Recognizing an acidic helix and a strand edge on a DUF2693 domain-containing protein

This site on a DUF2693 domain-containing protein poses a mixed chemical problem: acidic side chains on a helix and loop lie beside nonpolar groups and a strand. A binder, here a nanobody, must repay the cost of stripping water from the polar groups while fitting the nonpolar ones. All structures are models, and every statement about binding is a prediction drawn from them.

Target: MNHFNQGIFEVNIMEKIDMTYQEIVDTLREGVVNLSFTKVKDGAVREMRATLVSDQIPSEKMPKTDSNANLEKNQLAVRVFDLDVQDWRSFRVDSLLTFNAV

Starting nanobody: QVQLQESGGGLVQAGGSLRLSCTVSGRISTVLILGWFRQAAGKGREFVAAMRWKSDRTYHTDSVKGRFTISKDSAKNTMYLQMNSLKPEDTAVYYCAHSNSLEGVGLPEMYINWGQGTQVTVSS

Predicted starting complex, target first:
């Protein structure tokens, strides 16, 4: 159930997306995603244009091994290339707010 | 672009069954949700069921729960709608559609491309 949009001071708690790790990574490996998540430290929302498609990532930035190889074991976080800052970033699966394949 | 093609519609007696298919092609990487909608004569498009393309999560409107089952064959890029215990009020043109977002699964305006539709007619 979404929260109301009224002018009341009560903070609208954005509902987190119930996506699995595999759904997220499979989509990122196929193309670019516009996503947002809450940061663990302060709860602020970060937006990112992200991908895992090798053709979209500068060759000098490519890791020697799959960036998600160790994360796949517990499936708590995803490491992804942020196309706007041109560098790698991670987010927790349970922090994801929006996820739009582009 | 994403292309969608429905098939499997037809005429069936009340209580009967039909299975609809929706074959997906094109830019499949943008498909997160595939949905079934229906439109009866003189009415708007009504949400029936949907599923996440990259998981097993499904959604059904209340009036079809227990009677309709949505499934997929990923190797064939095909979604199915198994319709059992059909009623005359299920008569409609059935459409499949896709969304690149998980928001508003039951809202037609969230869906980007639509198939041409397949007629389902349930006689009493």
């Amino acid at each position: 159930m979404n929260h109301f949009n009224q002018g009341i001071f009560e903070v609208n708690i954005m509902e987190k997306i119930d996506m699995t790790y595999q759904e997220i990574v499979d989509t990122l490996r196929e193309g670019v995603v516009n996503l947002s998540f809450t940061k663990v430290k302060d709860g602020a929302v970060r937006e990112m244009r992200a991908t895992l498609v090798s053709d979209q990532i500068p060759s000098e930035k490519m890791p020697k091994t799959d960036s998600n190889a160790n994360l796949e074991k517990n499936q708590l976080a995803v490491r992804v290339f942020d196309l706007d800052v041109q560098d790698w970033r991670s987010f927790r699966v349970d922090s994801l707010l929006t996820f739009n394949a582009v | 672009q994403v292309q969608l093609q429905e098939s499997g519609g037809g005429l069936v007696q009340a209580g009967g069954s039909l299975r609809l298919s929706c074959t997906v092609s094109g830019r499949i990487s943008t498909v997160l949700i595939l949905g079934w909608f229906r439109q009866a004569a003189g009415k708007g498009r009504e949400f029936v069921a949907a599923m996440r393309w990259k998981s097993d999560r499904t959604y059904h409107t209340d009036s079809v729960k227990g009677r309709f089952t949505i499934s997929k064959d990923s190797a064939k890029n095909t979604m199915y709608l198994q319709m059992n215990s059909l009623k005359p009020e299920d008569t409609a043109v059935y459409y499949c559609a896709h969304s690149n977002s998980l928001e508003g699964v039951g809202l037609p305006e969230m869906y980007i491309n639509w198939g041409q539709g397949t007629q389902v007619t349930v006689s009493s």

Numbering runs sequentially along each chain rather than by an antibody scheme. Mutations are always in the binder, and each mutant is made from and compared with the template, the best design so far.

The mutant K54F, E103F, P108E, M110E is predicted to be severely damaging. In the template, K54 of CDR2 forms a salt bridge with target E30, which phenylalanine cannot do, while the other positions, in CDR3, make little or no contact. The mutant has no reliable pose, so the cause remains open.

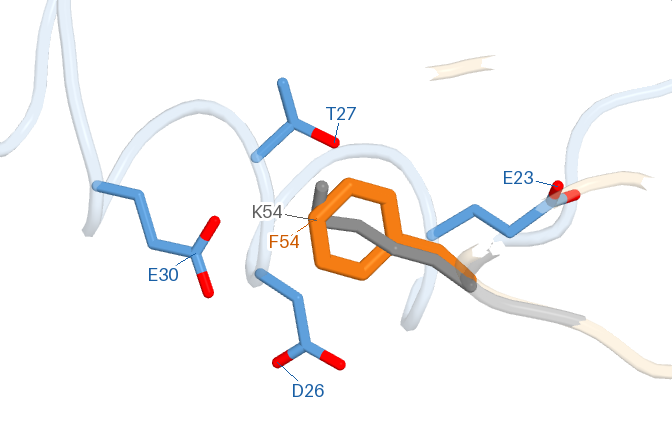
K54F, laid onto the template's pose, is shown with the old side chain gray, the new one orange and target E23, D26, T27 and E30 blue. Only one of the repeated predictions is pictured each time, with dashes for its possible hydrogen bonds; the discussion ignores those that don't recur across predictions.

L32M is predicted to weaken binding greatly. L32, in CDR1, rests against target T27, F99 and A101, between helix and strand. Methionine is also nonpolar, yet yields no dependable complex, suggesting that leucine's particular shape matters.

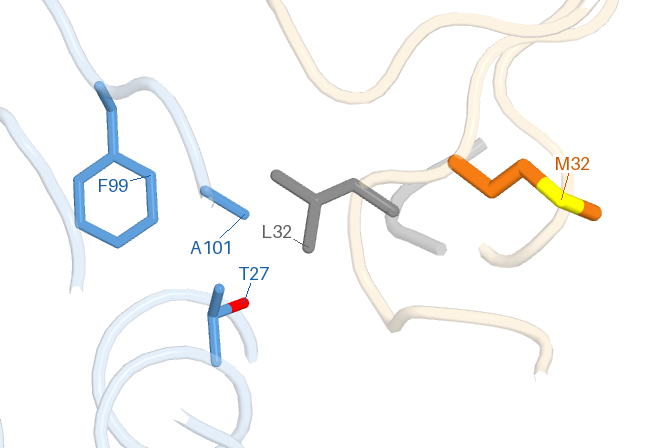
L32M is shown with target T27, F99 and A101.

Combining R27D, L32Q, N100W and S101T is predicted to be highly damaging. Glutamine puts a polar amide at leucine's nonpolar contact. The mutant also alters binder N100 and S101, which hydrogen-bond to target A101 and N100 respectively. With no credible pose, these effects cannot be separated.

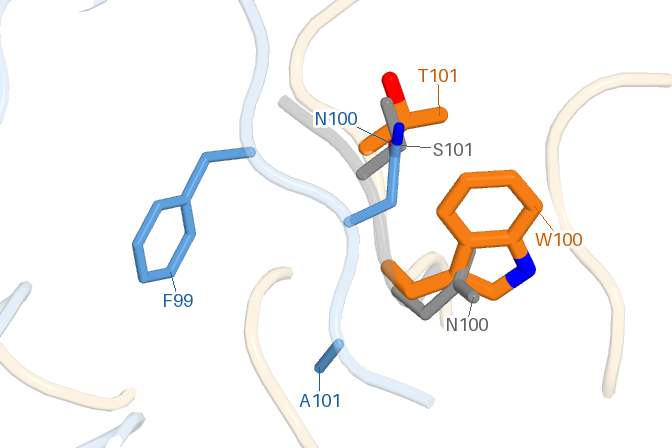
N100W and S101T are laid onto the template's pose beside target F99, N100 and A101.

For S29K with L32V, binding is predicted to weaken sharply. S29 touches target E30, which lysine might complement, but the model finds no convincing arrangement. Valine may be too short to replace L32, although it is not tested alone.

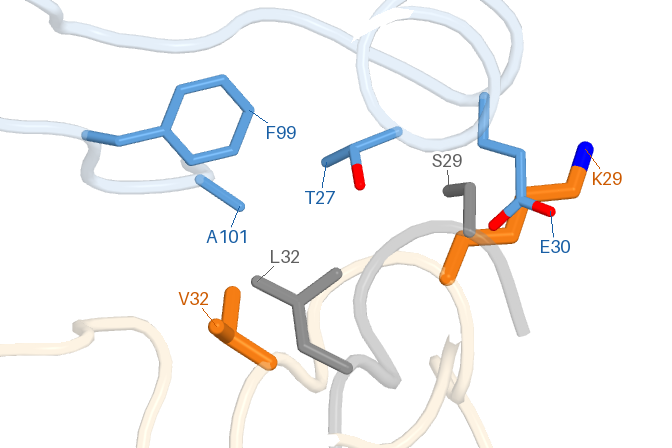
L32V and S29K are shown with target T27, E30, F99 and A101.

E103F alone is predicted to strengthen binding. The glutamate only grazes target T98, whereas phenylalanine lies against target E15, K16, M19, L97 and T98. The pose shifts, and binder R27 and R52 gain hydrogen bonds to the target backbone. Covering nonpolar surface and removing a charge from an acidic neighborhood probably both help. This mutant becomes the template.

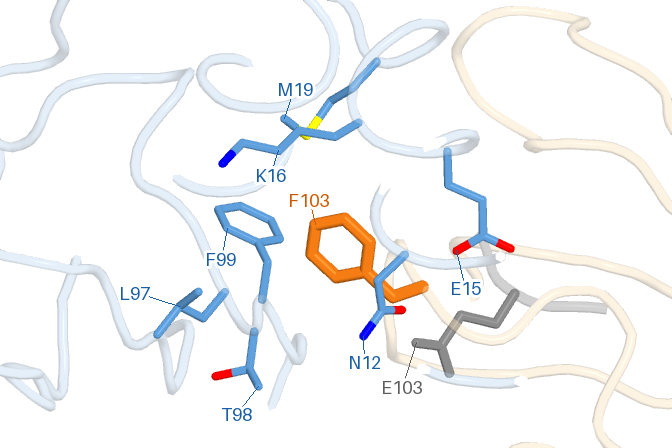
E103F is shown with target E15, K16, M19, L97 and T98.

W53R with L102G is predicted to be advantageous. W53 has no persistent contact, while arginine forms a salt bridge with target E30. Glycine gives up leucine's packing against target M19, E23 and F99 but keeps the backbone hydrogen bond to F99, and the pose shifts. Charge pairing, relief of crowding or both may be responsible, and both mutations are carried forward.

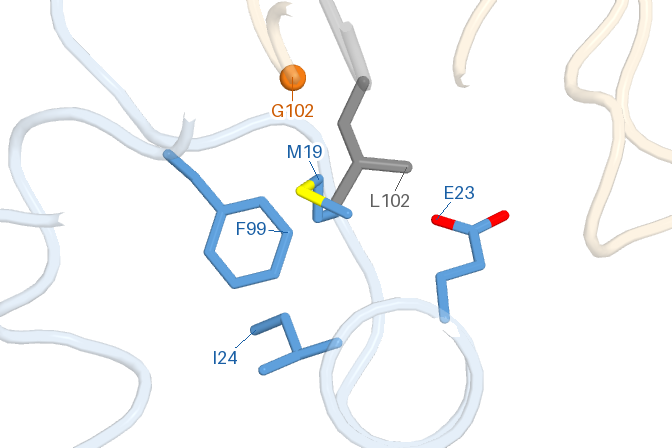
L102G is shown with target M19, E23, I24 and F99.

The pair S101G and G102A is predicted to be tolerated, with little net change. The serine's hydrogen bond to target N100 disappears, while alanine touches target I17 and M19 and preserves the backbone bond to F99. Gains and losses may cancel in the shifted pose. The template stays.

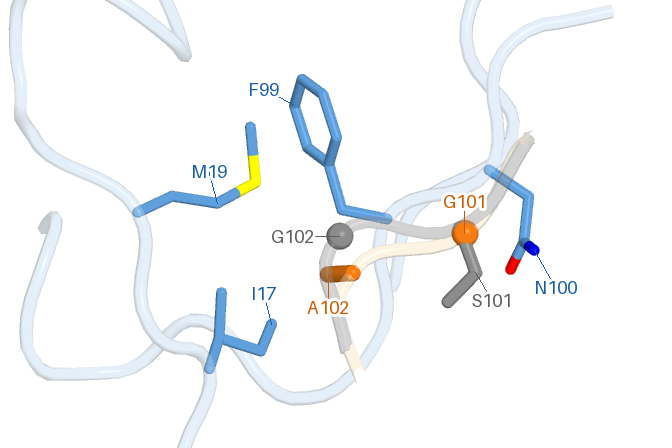
G102A and S101G are shown with target I17, M19, F99 and N100.

Together, T30Y and R52L are predicted to weaken binding markedly. Tyrosine extends the CDR1 contact from target V102 to A101. Leucine still touches target E23 but lacks R52's salt bridge to it and its bond to the D18 backbone. Binder R57 and Y59 also lose polar contacts with target D18, so a wider disruption may be the cost.

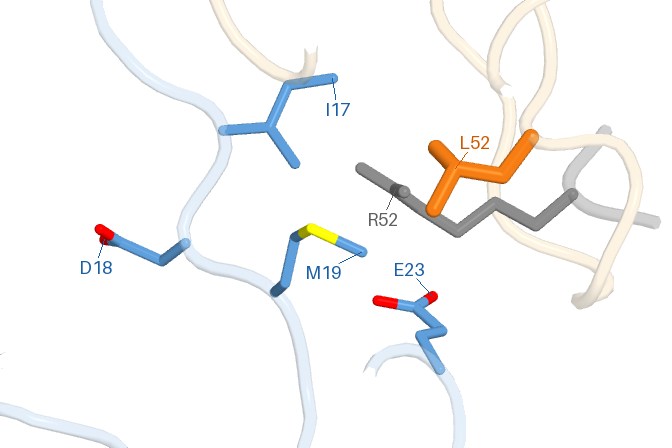
R52L is shown with target I17, D18, M19 and E23.

The mutant R52Q, R53K, G102Y, L107Y is predicted to be very damaging. It changes the arginines paired with target E23 and E30, and adds rings at the backbone contact with target F99 and near target I13. Crowding is plausible, but no trustworthy pose emerges to show it.

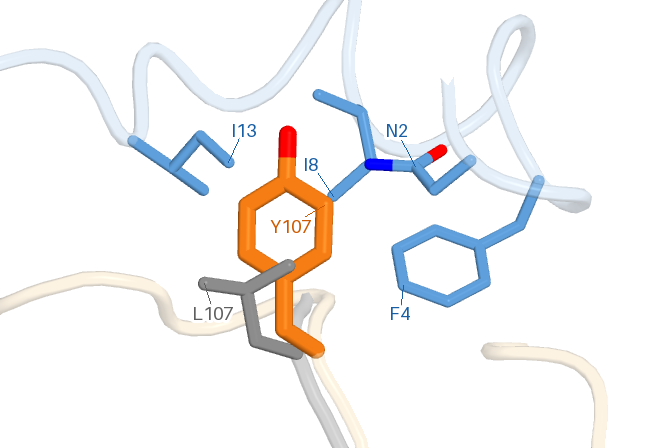
L107Y is laid onto the template's pose beside target N2, F4, I8 and I13.

A large weakening of binding is predicted for R53W, N100T, G102L and P108E. The two reversions remove R53's salt bridge to target E30 and restore leucine's packing on target M19, E23 and F99. T100 retains the backbone pairing with target A101, and E108 makes no lasting contact. The pose shifts and CDR1 loses contacts. The result agrees with the earlier gain at positions 53 and 102 without isolating either.

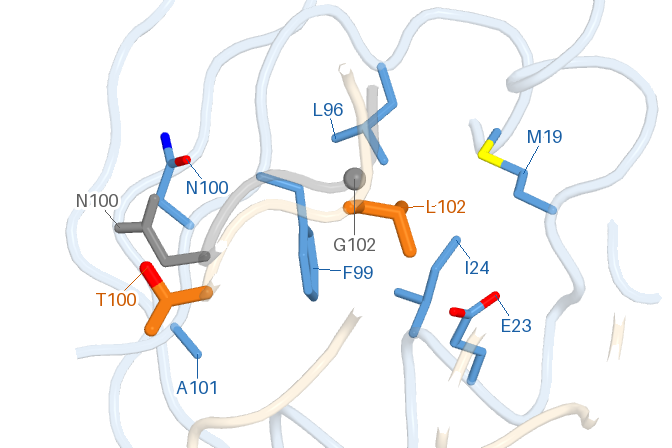
G102L and N100T are shown with target M19, E23, F99, N100 and A101.

The combination V31I, K54L, F103M, G106L is predicted to strengthen binding. L54 gives up lysine's salt bridge but lies along target D26, T27 and E30, with R53 available to pair with E30. M103 keeps the ring's contacts with target I17 and T98 and adds E15. L106 reaches target N12, which glycine does not, while position 31 remains out of contact. Binder L32 now meets target M19, and G102 gains a backbone bond to target D18. Better overall packing is a likely explanation, and all four mutations enter the template.

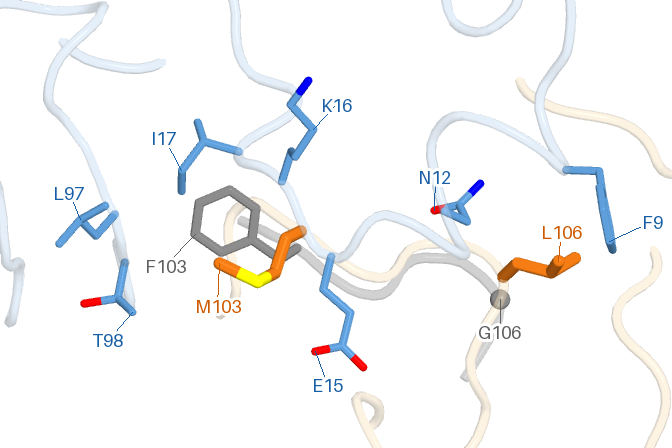
F103M and G106L are shown with target N12, E15, I17 and T98.

Introducing R27F, Y59W, G102H and G104L is predicted to be strongly damaging. F27 loses the hydrogen bond to the target V102 backbone, and W59 the one to target D18. H102 packs against target I17, M19, T98 and F99 but gives up the backbone bond to D18, while L104 merely brushes target F9. In the shifted pose, added bulk apparently fails to repay the lost bonds.

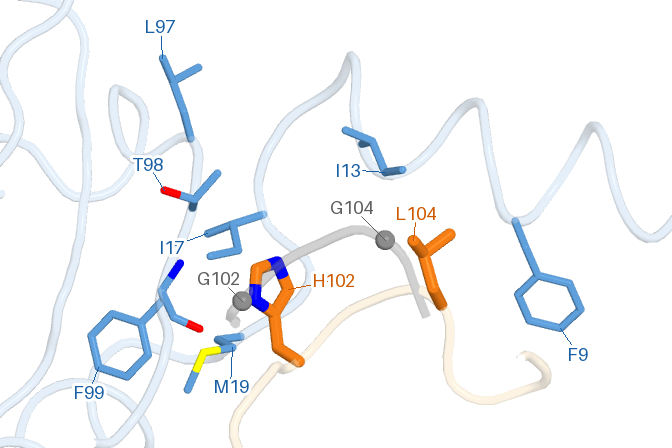
G102H and G104L are shown with target F9, I17, M19, T98 and F99.

L32P with L106N is predicted to weaken binding substantially. Proline scarcely reaches target A101 and abandons M19, T27 and F99, while asparagine loses leucine's contact with target N12. Given the sensitivity of position 32, proline is the likelier cause.

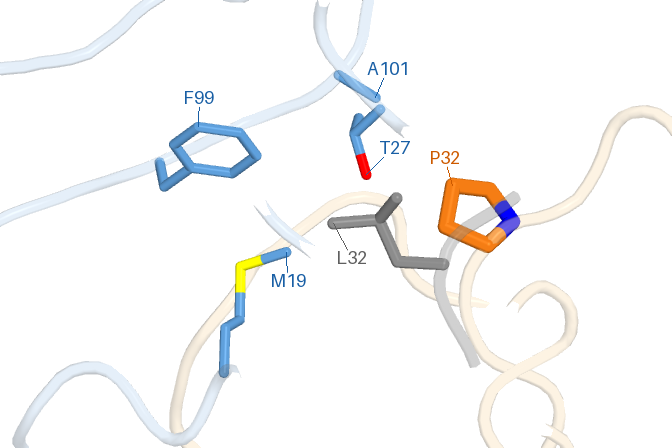
L32P is shown with target M19, T27, F99 and A101.

The prediction for R53G with V105I is severely damaging. Glycine removes the template's salt bridge to target E30, and I105 loses the backbone hydrogen bond to target N12. Leaving E30 without a positive partner may be costly, though the mutations are not separated.

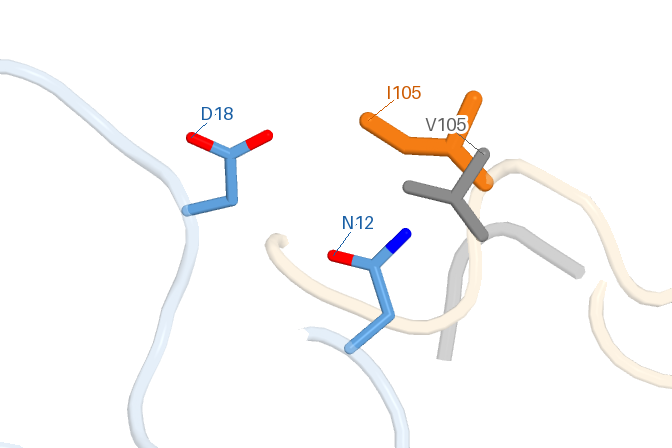
V105I is shown with target N12 and D18.

R52H is predicted to be tolerated, leaving binding about the same. In this template, arginine bonds to both the backbone and carboxylate of target D18, whereas histidine keeps only the packing against target E23. R52's polar contacts therefore seem dispensable, perhaps because R57 and Y59 also engage D18. The template is unchanged.

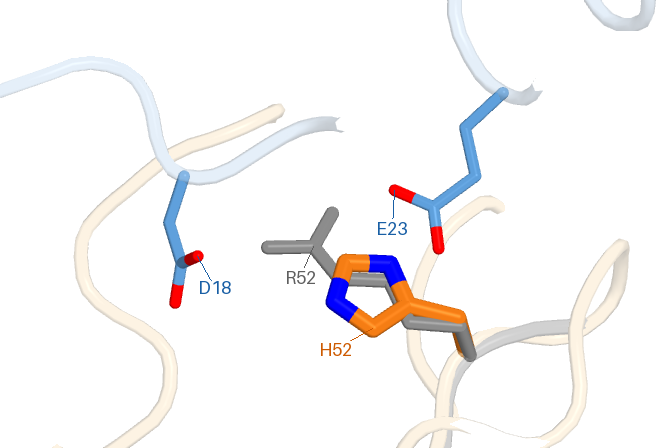
R52H is shown with target D18 and E23, with the old binder laid onto the new pose.

With L32F and V105A, binding is predicted to become much weaker. The ring touches target M19 and E23 but leaves T27, F99 and A101, suggesting that it cannot sit where leucine does. A105 loses the bond to target N12, and binder R57 loses contacts with target D18, T20 and E23.

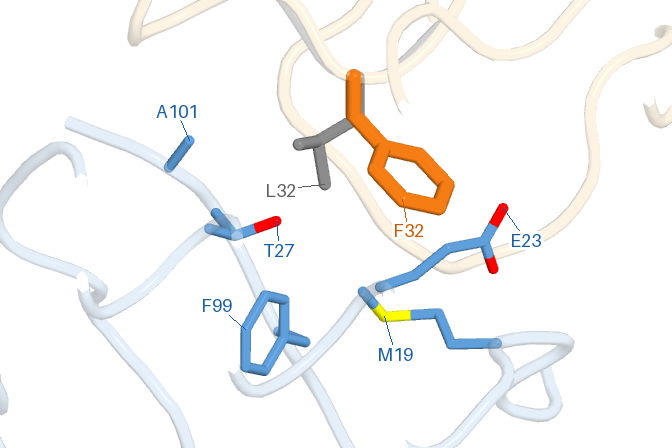
L32F is shown with target M19, E23, T27, F99 and A101.

L54I with V105P is predicted to be tolerated, and the template stands. Isoleucine stays on the target helix, exchanging T27 for E23 while keeping D26 and E30. Proline loses the backbone bond to target N12 without a net penalty. This points toward R53G and L32F as the larger problems in the other mutants of position 105.

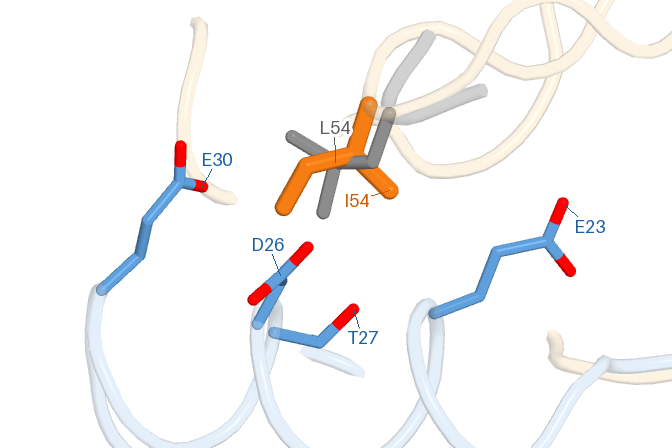
L54I is shown with target E23, D26, T27 and E30.

The best design carries V31I, W53R, K54L, L102G, E103M and G106L. Its modeled interface is confident, and it is predicted to bind far more strongly than the starting nanobody.

Final nanobody: QVQLQESGGGLVQAGGSLRLSCTVSGRISTILILGWFRQAAGKGREFVAAMRRLSDRTYHTDSVKGRFTISKDSAKNTMYLQMNSLKPEDTAVYYCAHSNSGMGVLLPEMYINWGQGTQVTVSS

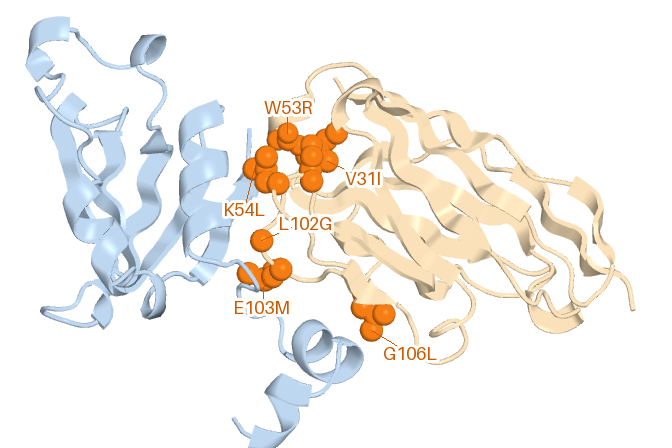
The final complex is shown with the target pale blue, the binder pale orange and side chains that differ from the start as orange spheres.

For this target, the predictions favor leucine at binder position 32, fitted among target M19, T27, F99 and A101. In CDR2 they favor arginine at 53 facing target E30 and a branched nonpolar residue at 54, with R57 and Y59 engaging target D18. In CDR3 they favor backbone pairing of positions 100 and 102 with the target strand, glycine or perhaps alanine at 102, and a large nonpolar side chain at 103. Positions 52 and 105 allow some variation. The changes to avoid are replacing L32, putting glutamate at 103 and, on evidence from combined mutations only, removing the charge at 53 or adding bulk at 102.